Nanobody mutations against a carrier domain-containing protein

The target was a carrier domain-containing protein from Candidatus Kaiserbacteria.

Target sequence: MSKNQKHQDVRRWLIEWFGHQVAGGEVEVERHAGDNYFDRGWIDSLSVITLISALEDEFEIHFSNEEFQERSFATIDGLAEIIEKKRKKR

Starting nanobody, numbered sequentially along its chain: QVQLVESGGGLVQAGGSLRLSCAASGNIYGLRSWGWYRQTPGSQRELVATIDIDPDTDAGNTNYVDSVKGRFTISGDNAKNTVYLQMSSLKPEDTAVYYCNLVLSLGGAGLELDYWGQGTQVTVSS

Predicted starting complex, target first:
């Protein structure tokens, strides 16, 4: 393995991704990384498909149905943890 | 941008068979709730059959309106993002425009994404 993906690397990627779309930028996004990003209006239902596809491509993962049903999927911090778990040792 | 494309409609004599197909373009995620609906002029669109597919287990739970039970079979192919409706023992009252529906459930987010096809005509002659 060239190196492990760290929680910070995935979390940083998500903060940047949302930061391009949120009026307060990355600072506002990071302040609220534990909040439900649909409740905050940061993403709509159309754009969530784009986000999921981008994550699967960037991190070379495939989300399971169980992961889509986790409440933490809808937060930046929770999504980062789900992705880190999937990328742990082979 | 998911789009649904139906195919397989046409004209058939009573007692005959048709197989409708509906393919989703683009990436789909979550639980797949596929449905076939039909509509005749002057009526509301009505449910014909549904299948709820968990993409991880390939398990599918089906439901049918009473008027098609035993004659129609809904099935899915997750590898092709496609749902089918096998229609047998067709009757003139089955004549309608058939519409494909896909609902994707992302339950952690509380979201359902709802998609419809443009419809395909099925005409059953006596």
């Amino acid at each position: 393995m060239s190196k492990n993906q760290k929680h910070q690397d995935v979390r940083r990627w998500l903060i940047e991704w949302f930061g391009h779309q949120v009026a307060g930028g990355e600072v506002e996004v990071e302040r609220h990384a534990g909040d439900n990003y649909f409740d905050r209006g940061w993403i709509d239902s159309l754009s969530v498909i784009t986000l999921i596809s981008a994550l699967e491509d960037e991190f070379e993962i495939h989300f399971s149905n169980e992961e889509f049903q986790e409440r933490s999927f809808a937060t930046i911090d929770g999504l980062a943890e789900i992705i880190e778990k999937k990328r742990k040792k082979r | 941008q998911v789009q649904l494309v139906e195919s397989g409609g046409g004209l058939v004599q009573a007692g005959g068979s048709l197989r409708l197909s509906c393919a989703a373009s683009g990436n789909i995620y979550g639980l797949r709730s596929w449905g076939w609906y039909r509509q005749t002029p002057g009526s509301q669109r009505e449910l014909v059959a549904t299948i709820d597919i968990d993409p991880d287990t390939d398990a599918g739970n089906t439901n049918y309106v009473d008027s098609v039970k035993g004659r129609f079979t809904i099935s899915g192919d997750n590898a092709k993002n496609t749902v089918y409706l096998q229609m047998s023992s067709l009757k003139p009252e089955d004549t309608a425009v058939y519409y494909c529906n896909l609902v994707l459930s992302l339950g952690g987010a509380g979201l359902e994404l709802d998609y419809w096809g443009q419809g395909t005509q099925v005409t059953v002659s006596s």

All structures and changes in binding described here were predicted by a computational model, and none was measured.

Round 1. L31F, in the binder's CDR1, ranked about level with the starting design. Leucine and phenylalanine both hydrogen-bonded to target N65 through the backbone, which may explain why one large nonpolar side chain could stand in for the other. Binder D56 gained contacts with target N65 and E66, to no net benefit. The starting design remained the baseline.

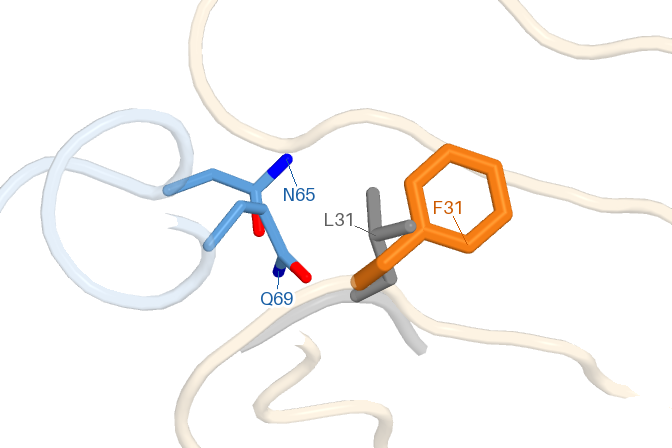
L31F is shown near target N65 and Q69, with the old side chain in gray, the new one in orange and target residues in blue. These views use one predicted model apiece and draw its polar contacts as dashes; the discussion ignores those that don't recur across predictions.

Round 2. G110D/L111F/L113F, all in CDR3, came out ahead in the prediction. Where glycine had made no steady contact, D110 formed a salt bridge with target R71. F111 kept the leucine's packing on target F38 and added N36, while F113 held on to S45 but lost I49. The pose shifted, bringing binder L106 against target V48 and rearranging the hydrogen bonds around F68 and Q69. Charge pairing and broader aromatic surfaces could each have helped, but their effects were not separated. This variant became the baseline.

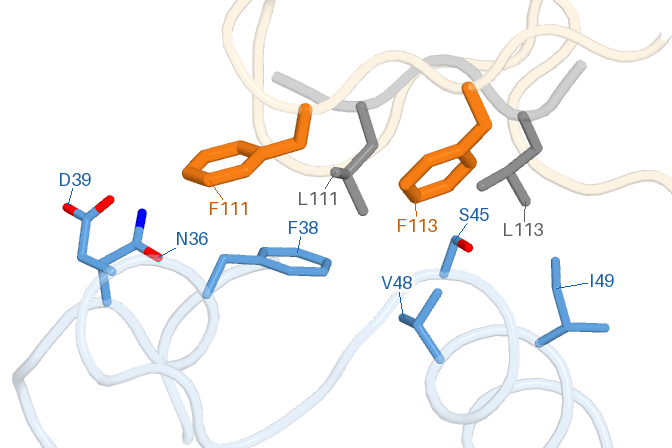
L111F and L113F are shown with target N36, F38, D39, S45, V48 and I49.

Round 3. With L31S in CDR1, the design ranked far lower. Leucine had made a backbone hydrogen bond to target N65, whereas the serine variant could not be placed reliably on the target. Serine offers the same backbone groups, so that bond alone did not explain the result. Since phenylalanine had been tolerated, a large nonpolar side chain probably helped hold the loop in shape. The baseline kept L31.

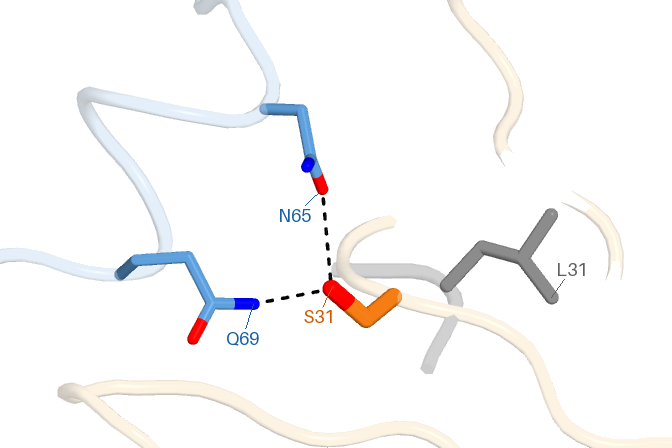
L31S is shown beside target N65 and Q69.

Round 4. Y29F/S105P/A109L, spanning CDR1 and CDR3, ranked higher than the baseline. F29 packed on target I49, I52 and F68, as tyrosine had. P105 gave up the serine's side-chain hydrogen bond to target Q69 but kept the backbone one. Alanine 109 had lacked a steady contact, whereas leucine reached a hydrophobic patch formed by target Y37, F38, V48 and A74. The pose shifted, and binder G107 and G108 regained backbone bonds to target Q69 and F68, respectively. Covering the patch was a plausible source of the gain, though no mutation was tested alone. All three were carried forward.

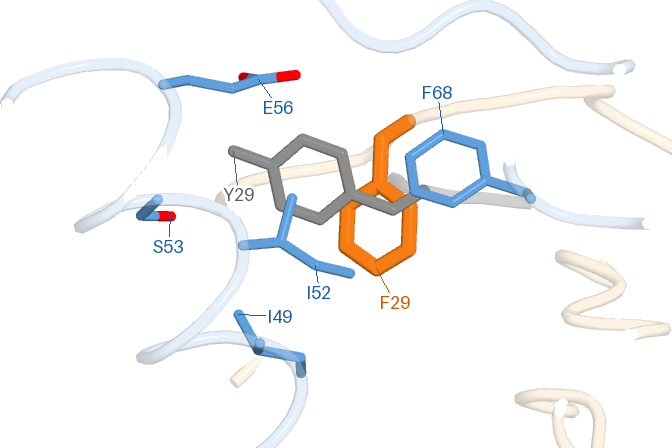
Y29F is shown among target I49, I52, S53, E56 and F68.

Round 5. D56S, in the binder's CDR2, fell behind in the prediction. Aspartate had hydrogen-bonded to target H62, and serine made no steady contact. The shorter, uncharged side chain was presumably less able to reach and engage the histidine. D56 stayed.

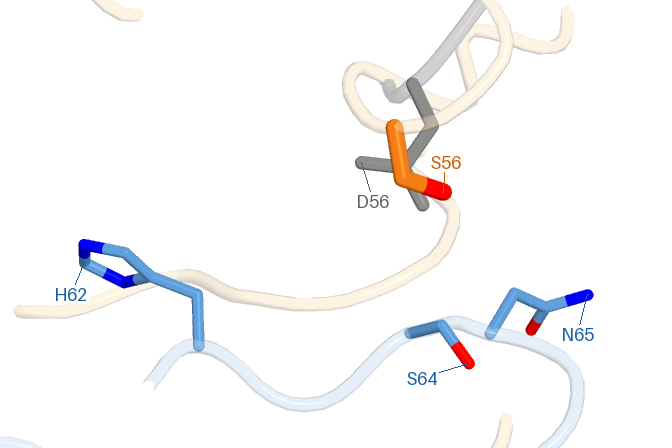
D56S is shown with target H62, S64 and N65.

Round 6. The combination L31Y/P105T/G108A ranked far below the baseline and yielded no dependable pose. All three original residues had bonded to the target through their backbones: L31 to N65, P105 to Q69 and G108 to F68. Proline restricts a backbone, while glycine permits angles that other residues resist, so replacing them may have reshaped CDR3. The tyrosine in CDR1 could also have contributed. None was kept.

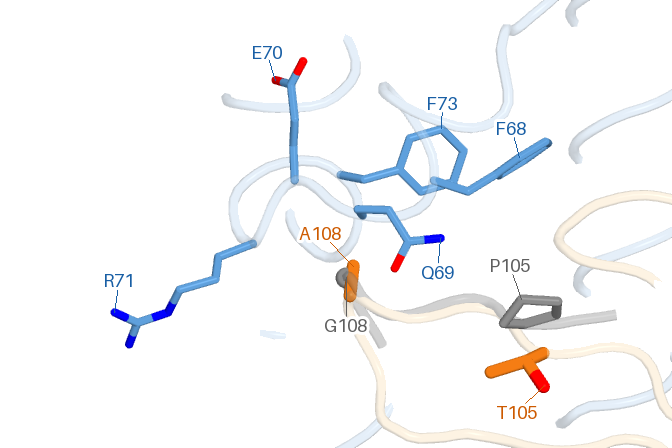
G108A and P105T are shown with target F68, Q69, E70, R71 and F73.

Round 7. L106M, a single mutation in CDR3, came out ahead in the prediction. Methionine packed on target F68, as leucine had, and binder F113 gained a contact with target V48. An unbranched, flexible side chain may have fitted the aromatic ring more comfortably and let the neighboring part of the loop settle. M106 joined the baseline.

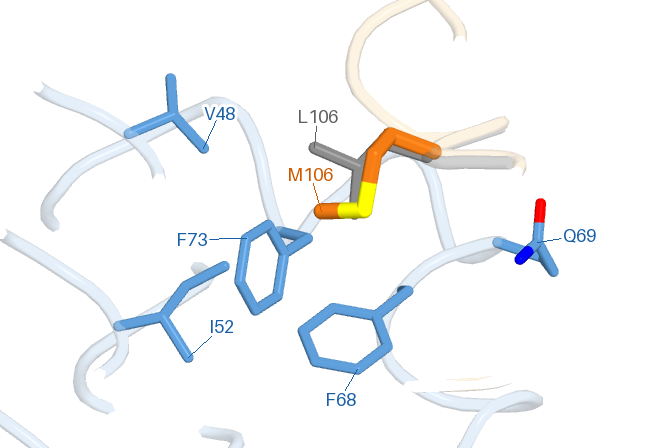
L106M is shown with target V48, I52, F68, Q69 and F73.

Round 8. F29I/G30K/G108N came out far behind in the prediction, with no reliable placement of the binder. In the baseline, F29 had lain across target I49, I52, S53, E56 and F68, G30 had only grazed N65 and F68, and G108 had bonded to the backbone of F68. Losing a broad ring and adding side chains at two glycines were all possible causes. The baseline stood.

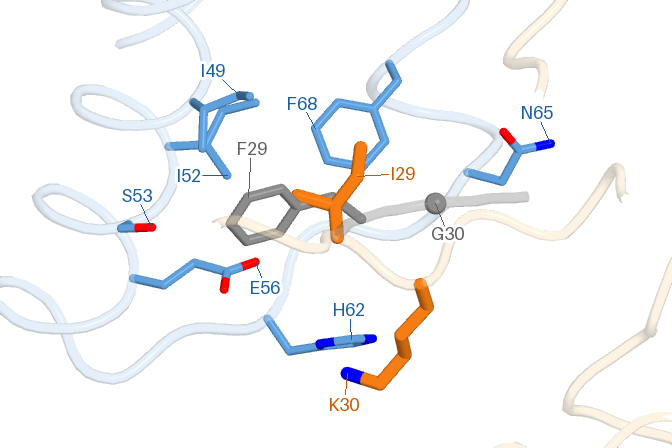
F29I and G30K are shown on the earlier design's pose, with target I49, I52, S53, E56, H62, N65 and F68.

Round 9. Y115T, at the end of CDR3, ranked much lower. The tyrosine had made only glancing contact with target I49, yet with threonine the model found no convincing pose. So small a contact hardly explained the loss, and the ring may instead have supported the binder's own loop structure. Y115 was retained.

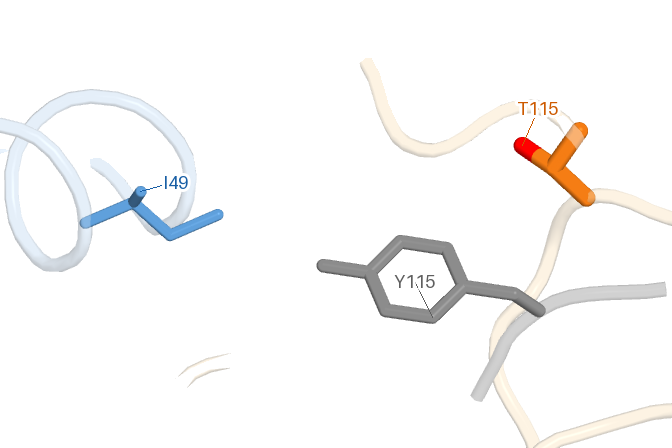
Y115T is shown on the earlier design's pose, near target I49.

Round 10. G30A, in CDR1, left the design far behind in the prediction. Glycine had just brushed target N65 and F68, and alanine made no steady contact. Binder L31 lost its backbone bond to target N65, and binder D56 lost its bond to H62. New packing of binder M106 on target I52 and F111 on V48 did not compensate. That one methyl group had such reach suggested that the loop needed glycine's small size or backbone freedom. G30 stayed.

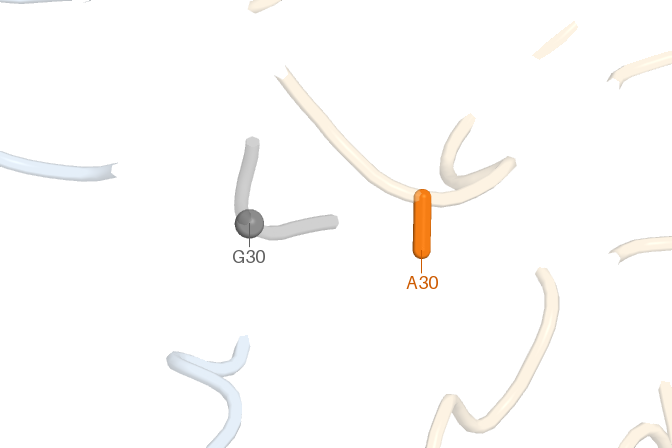
G30A is shown with the old binder laid onto the new pose and no target residue close enough to be drawn.

Round 11. G30L/P105R/G108Q ranked far lower, and its pose was left uncertain. Bulky side chains replaced G30, which had skimmed target N65 and F68, and P105 and G108, which had made backbone bonds to target Q69 and F68. Given the result with alanine, the mutation at position 30 might have been enough, so little could be concluded about the other two. The variant was discarded.

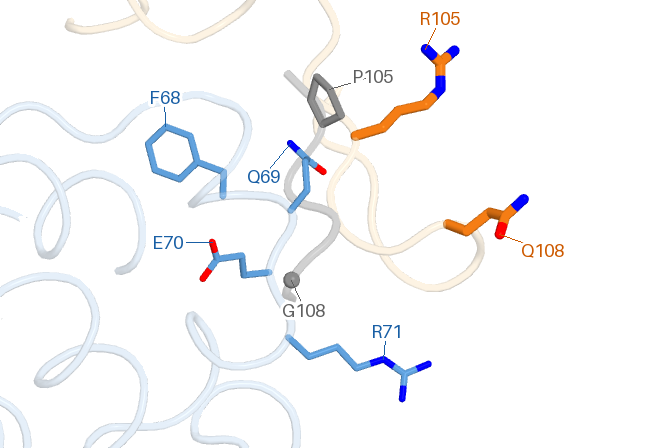
G108Q and P105R are shown on the earlier design's pose, with target F68, Q69, E70 and R71.

Round 12. F29V/D56Y, in CDR1 and CDR2, also came out far behind in the prediction. Valine still packed on target I49, I52 and F68 but no longer reached S53 or E56. Tyrosine kept a hydrogen bond to target H62 and packed on it as well. Binder M106 gained target I52, while binder L31 lost its bond to N65. The reduced coverage at position 29 seemed the likelier cause, although the pair was not separated. Neither mutation was adopted.

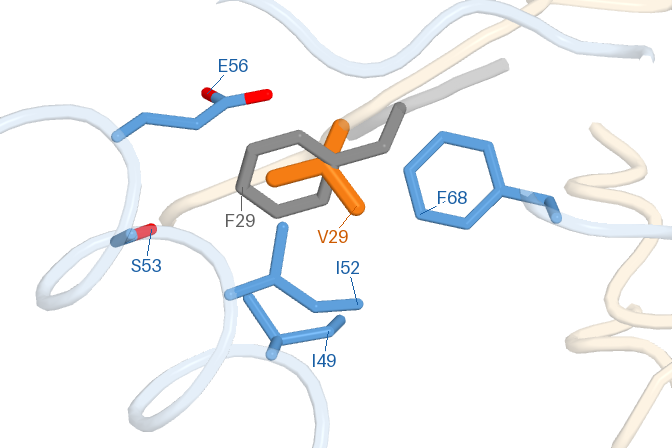
F29V is shown with target I49, I52, S53, E56 and F68.

Round 13. With F113L/Y115R in CDR3, the design ranked far lower and had no trustworthy pose. F113 had packed on target S45, V48 and I49, and Y115 had lightly touched I49. Leucine had been compatible with an interface at position 113 in the starting design, whereas removing Y115 had already been costly by itself. Suspicion therefore fell mainly on the arginine, without clearing the leucine. Both rings were kept.

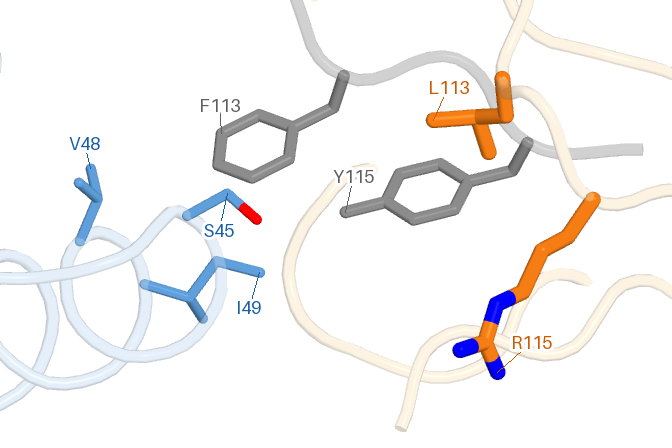
F113L and Y115R are shown on the earlier design's pose, with target S45, V48 and I49.

Round 14. D54E/L109F fell far behind the baseline in the prediction. In CDR2, D54 had sat near the like charge of target E66, and glutamate made only marginal contact with N65. In CDR3, F109 kept the leucine's contacts with target Y37, F38, V48 and A74 and added F73. Binder D110 regained its salt bridge with target R71, but binder D56 lost its bond to H62 and F113 lost V48. The larger side chains may have displaced neighboring contacts, though the size of the loss was not readily explained. The baseline was unchanged.

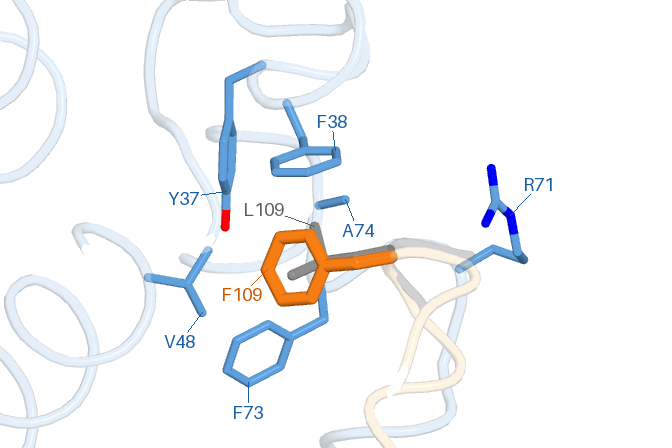
L109F is shown with target Y37, F38, V48, R71, F73 and A74.

Round 15. N27T/L104V ranked higher. In CDR1, asparagine had hydrogen-bonded to target S53, and threonine instead packed on I49, a nonpolar partner suited to its methyl group. Position 104 in CDR3 made no steady target contact as either leucine or valine. The gain could have come from the new packing, from an indirect effect of valine on the loop, or from both. The pair entered the baseline.

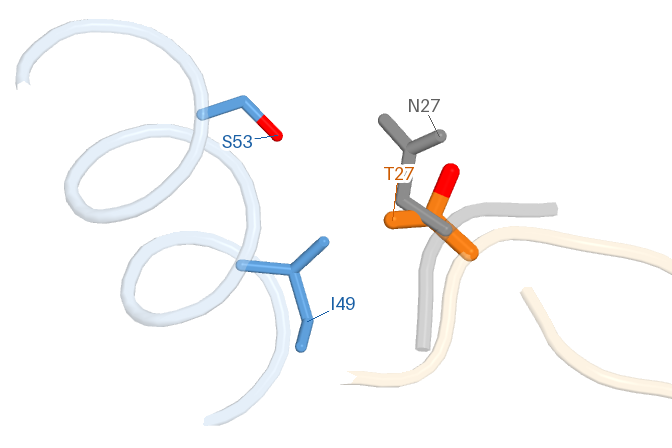
N27T is shown with target I49 and S53.

Round 16. D56G, in the binder's CDR2, came out behind in the prediction. Aspartate had both hydrogen-bonded to target H62 and packed on it, and glycine did neither. Together with the serine result, this suggested that the position needed a side chain long enough to engage the histidine. D56 was again retained.

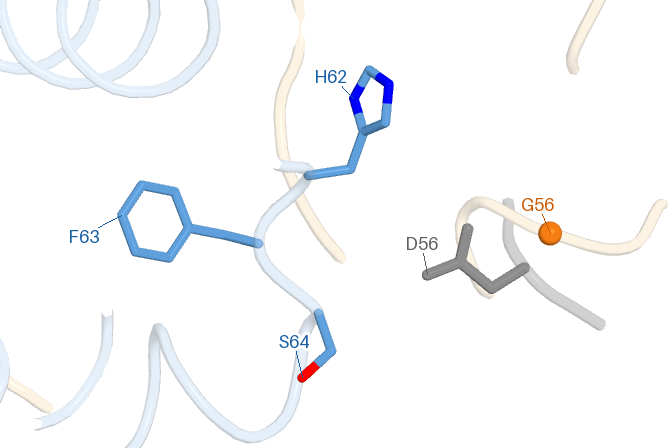
D56G is shown with target H62, F63 and S64.

Round 17. L31T/L109V ranked far lower, with no credible pose. L31 had made the CDR1 backbone bond to target N65, and L109 had covered target Y37, F38, V48 and A74. Threonine may have repeated the problem seen with serine at position 31, and the shorter valine may have filled the hydrophobic patch less well. Their shares were unknown, and both leucines stayed.

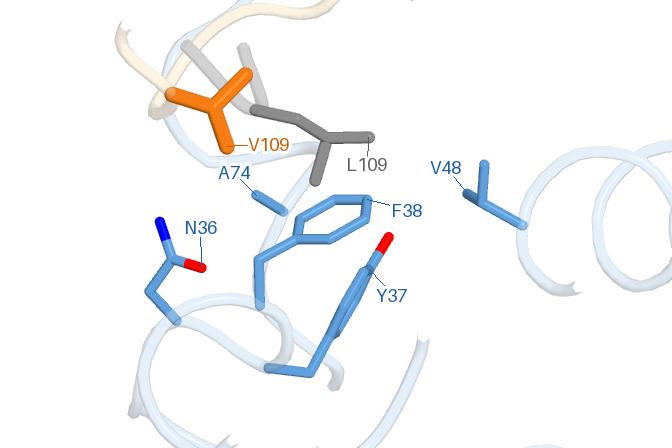
L109V is shown with target N36, Y37, F38, V48 and A74.

Round 18. F29L/D56Y/M106L came out far behind in the prediction and could not be positioned with confidence. It replaced the ring spanning target I49, I52, S53, E56 and F68, changed the partner of target H62, and undid the favorable methionine against F68. Every aliphatic replacement of F29 had ranked far lower, which hinted at a need for an aromatic ring, but each had come with other mutations. The baseline was kept.

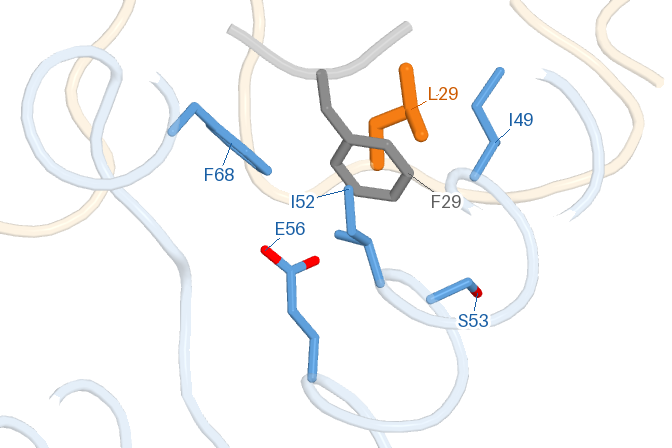
F29L is shown with target I49, I52, S53, E56 and F68.

The best design was the baseline set in round 15, carrying N27T/Y29F/L104V/S105P/L106M/A109L/G110D/L111F/L113F. It ranked far higher than the start, and its interface was predicted with confidence.

Final sequence: QVQLVESGGGLVQAGGSLRLSCAASGTIFGLRSWGWYRQTPGSQRELVATIDIDPDTDAGNTNYVDSVKGRFTISGDNAKNTVYLQMSSLKPEDTAVYYCNLVVPMGGLDFEFDYWGQGTQVTVSS

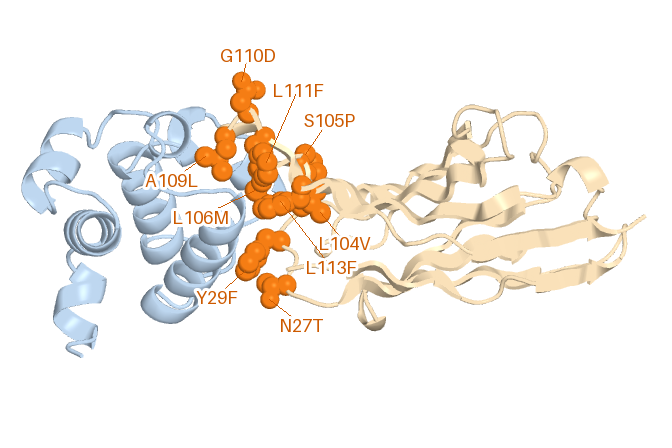
The whole final complex is shown with the target in pale blue, the binder in pale orange and side chains that differ from the start as orange spheres.

The predictions favored a binder that covered the target's helical face with nonpolar side chains. In CDR1, an aromatic ring at position 29 spanned target I49, I52 and F68, with T27 alongside on I49. In CDR3, the favored set was a flexible methionine at 106 against target F68, leucine at 109 on Y37, F38, V48 and A74, and phenylalanines at 111 and 113 on F38, S45 and I49. Of these choices, only the methionine was tested alone.

Polar recognition rested largely on the binder's backbone, with L31 bonding to target N65, and P105, G107 and G108 to F68 and Q69. Binder D56 added a side-chain bond to target H62, and aspartate was preferred there over serine or glycine. The salt bridge from binder D110 to target R71 came and went, and was not a steady part of the final interface.

The predictions argued most directly against adding a side chain at binder G30, putting a small polar residue at L31, or removing the ring of Y115, although none of these positions offered much side-chain contact with the target. On evidence from combined mutations only, they also favored avoiding aliphatic residues at 29 and leaving P105, G108 and L109 in place.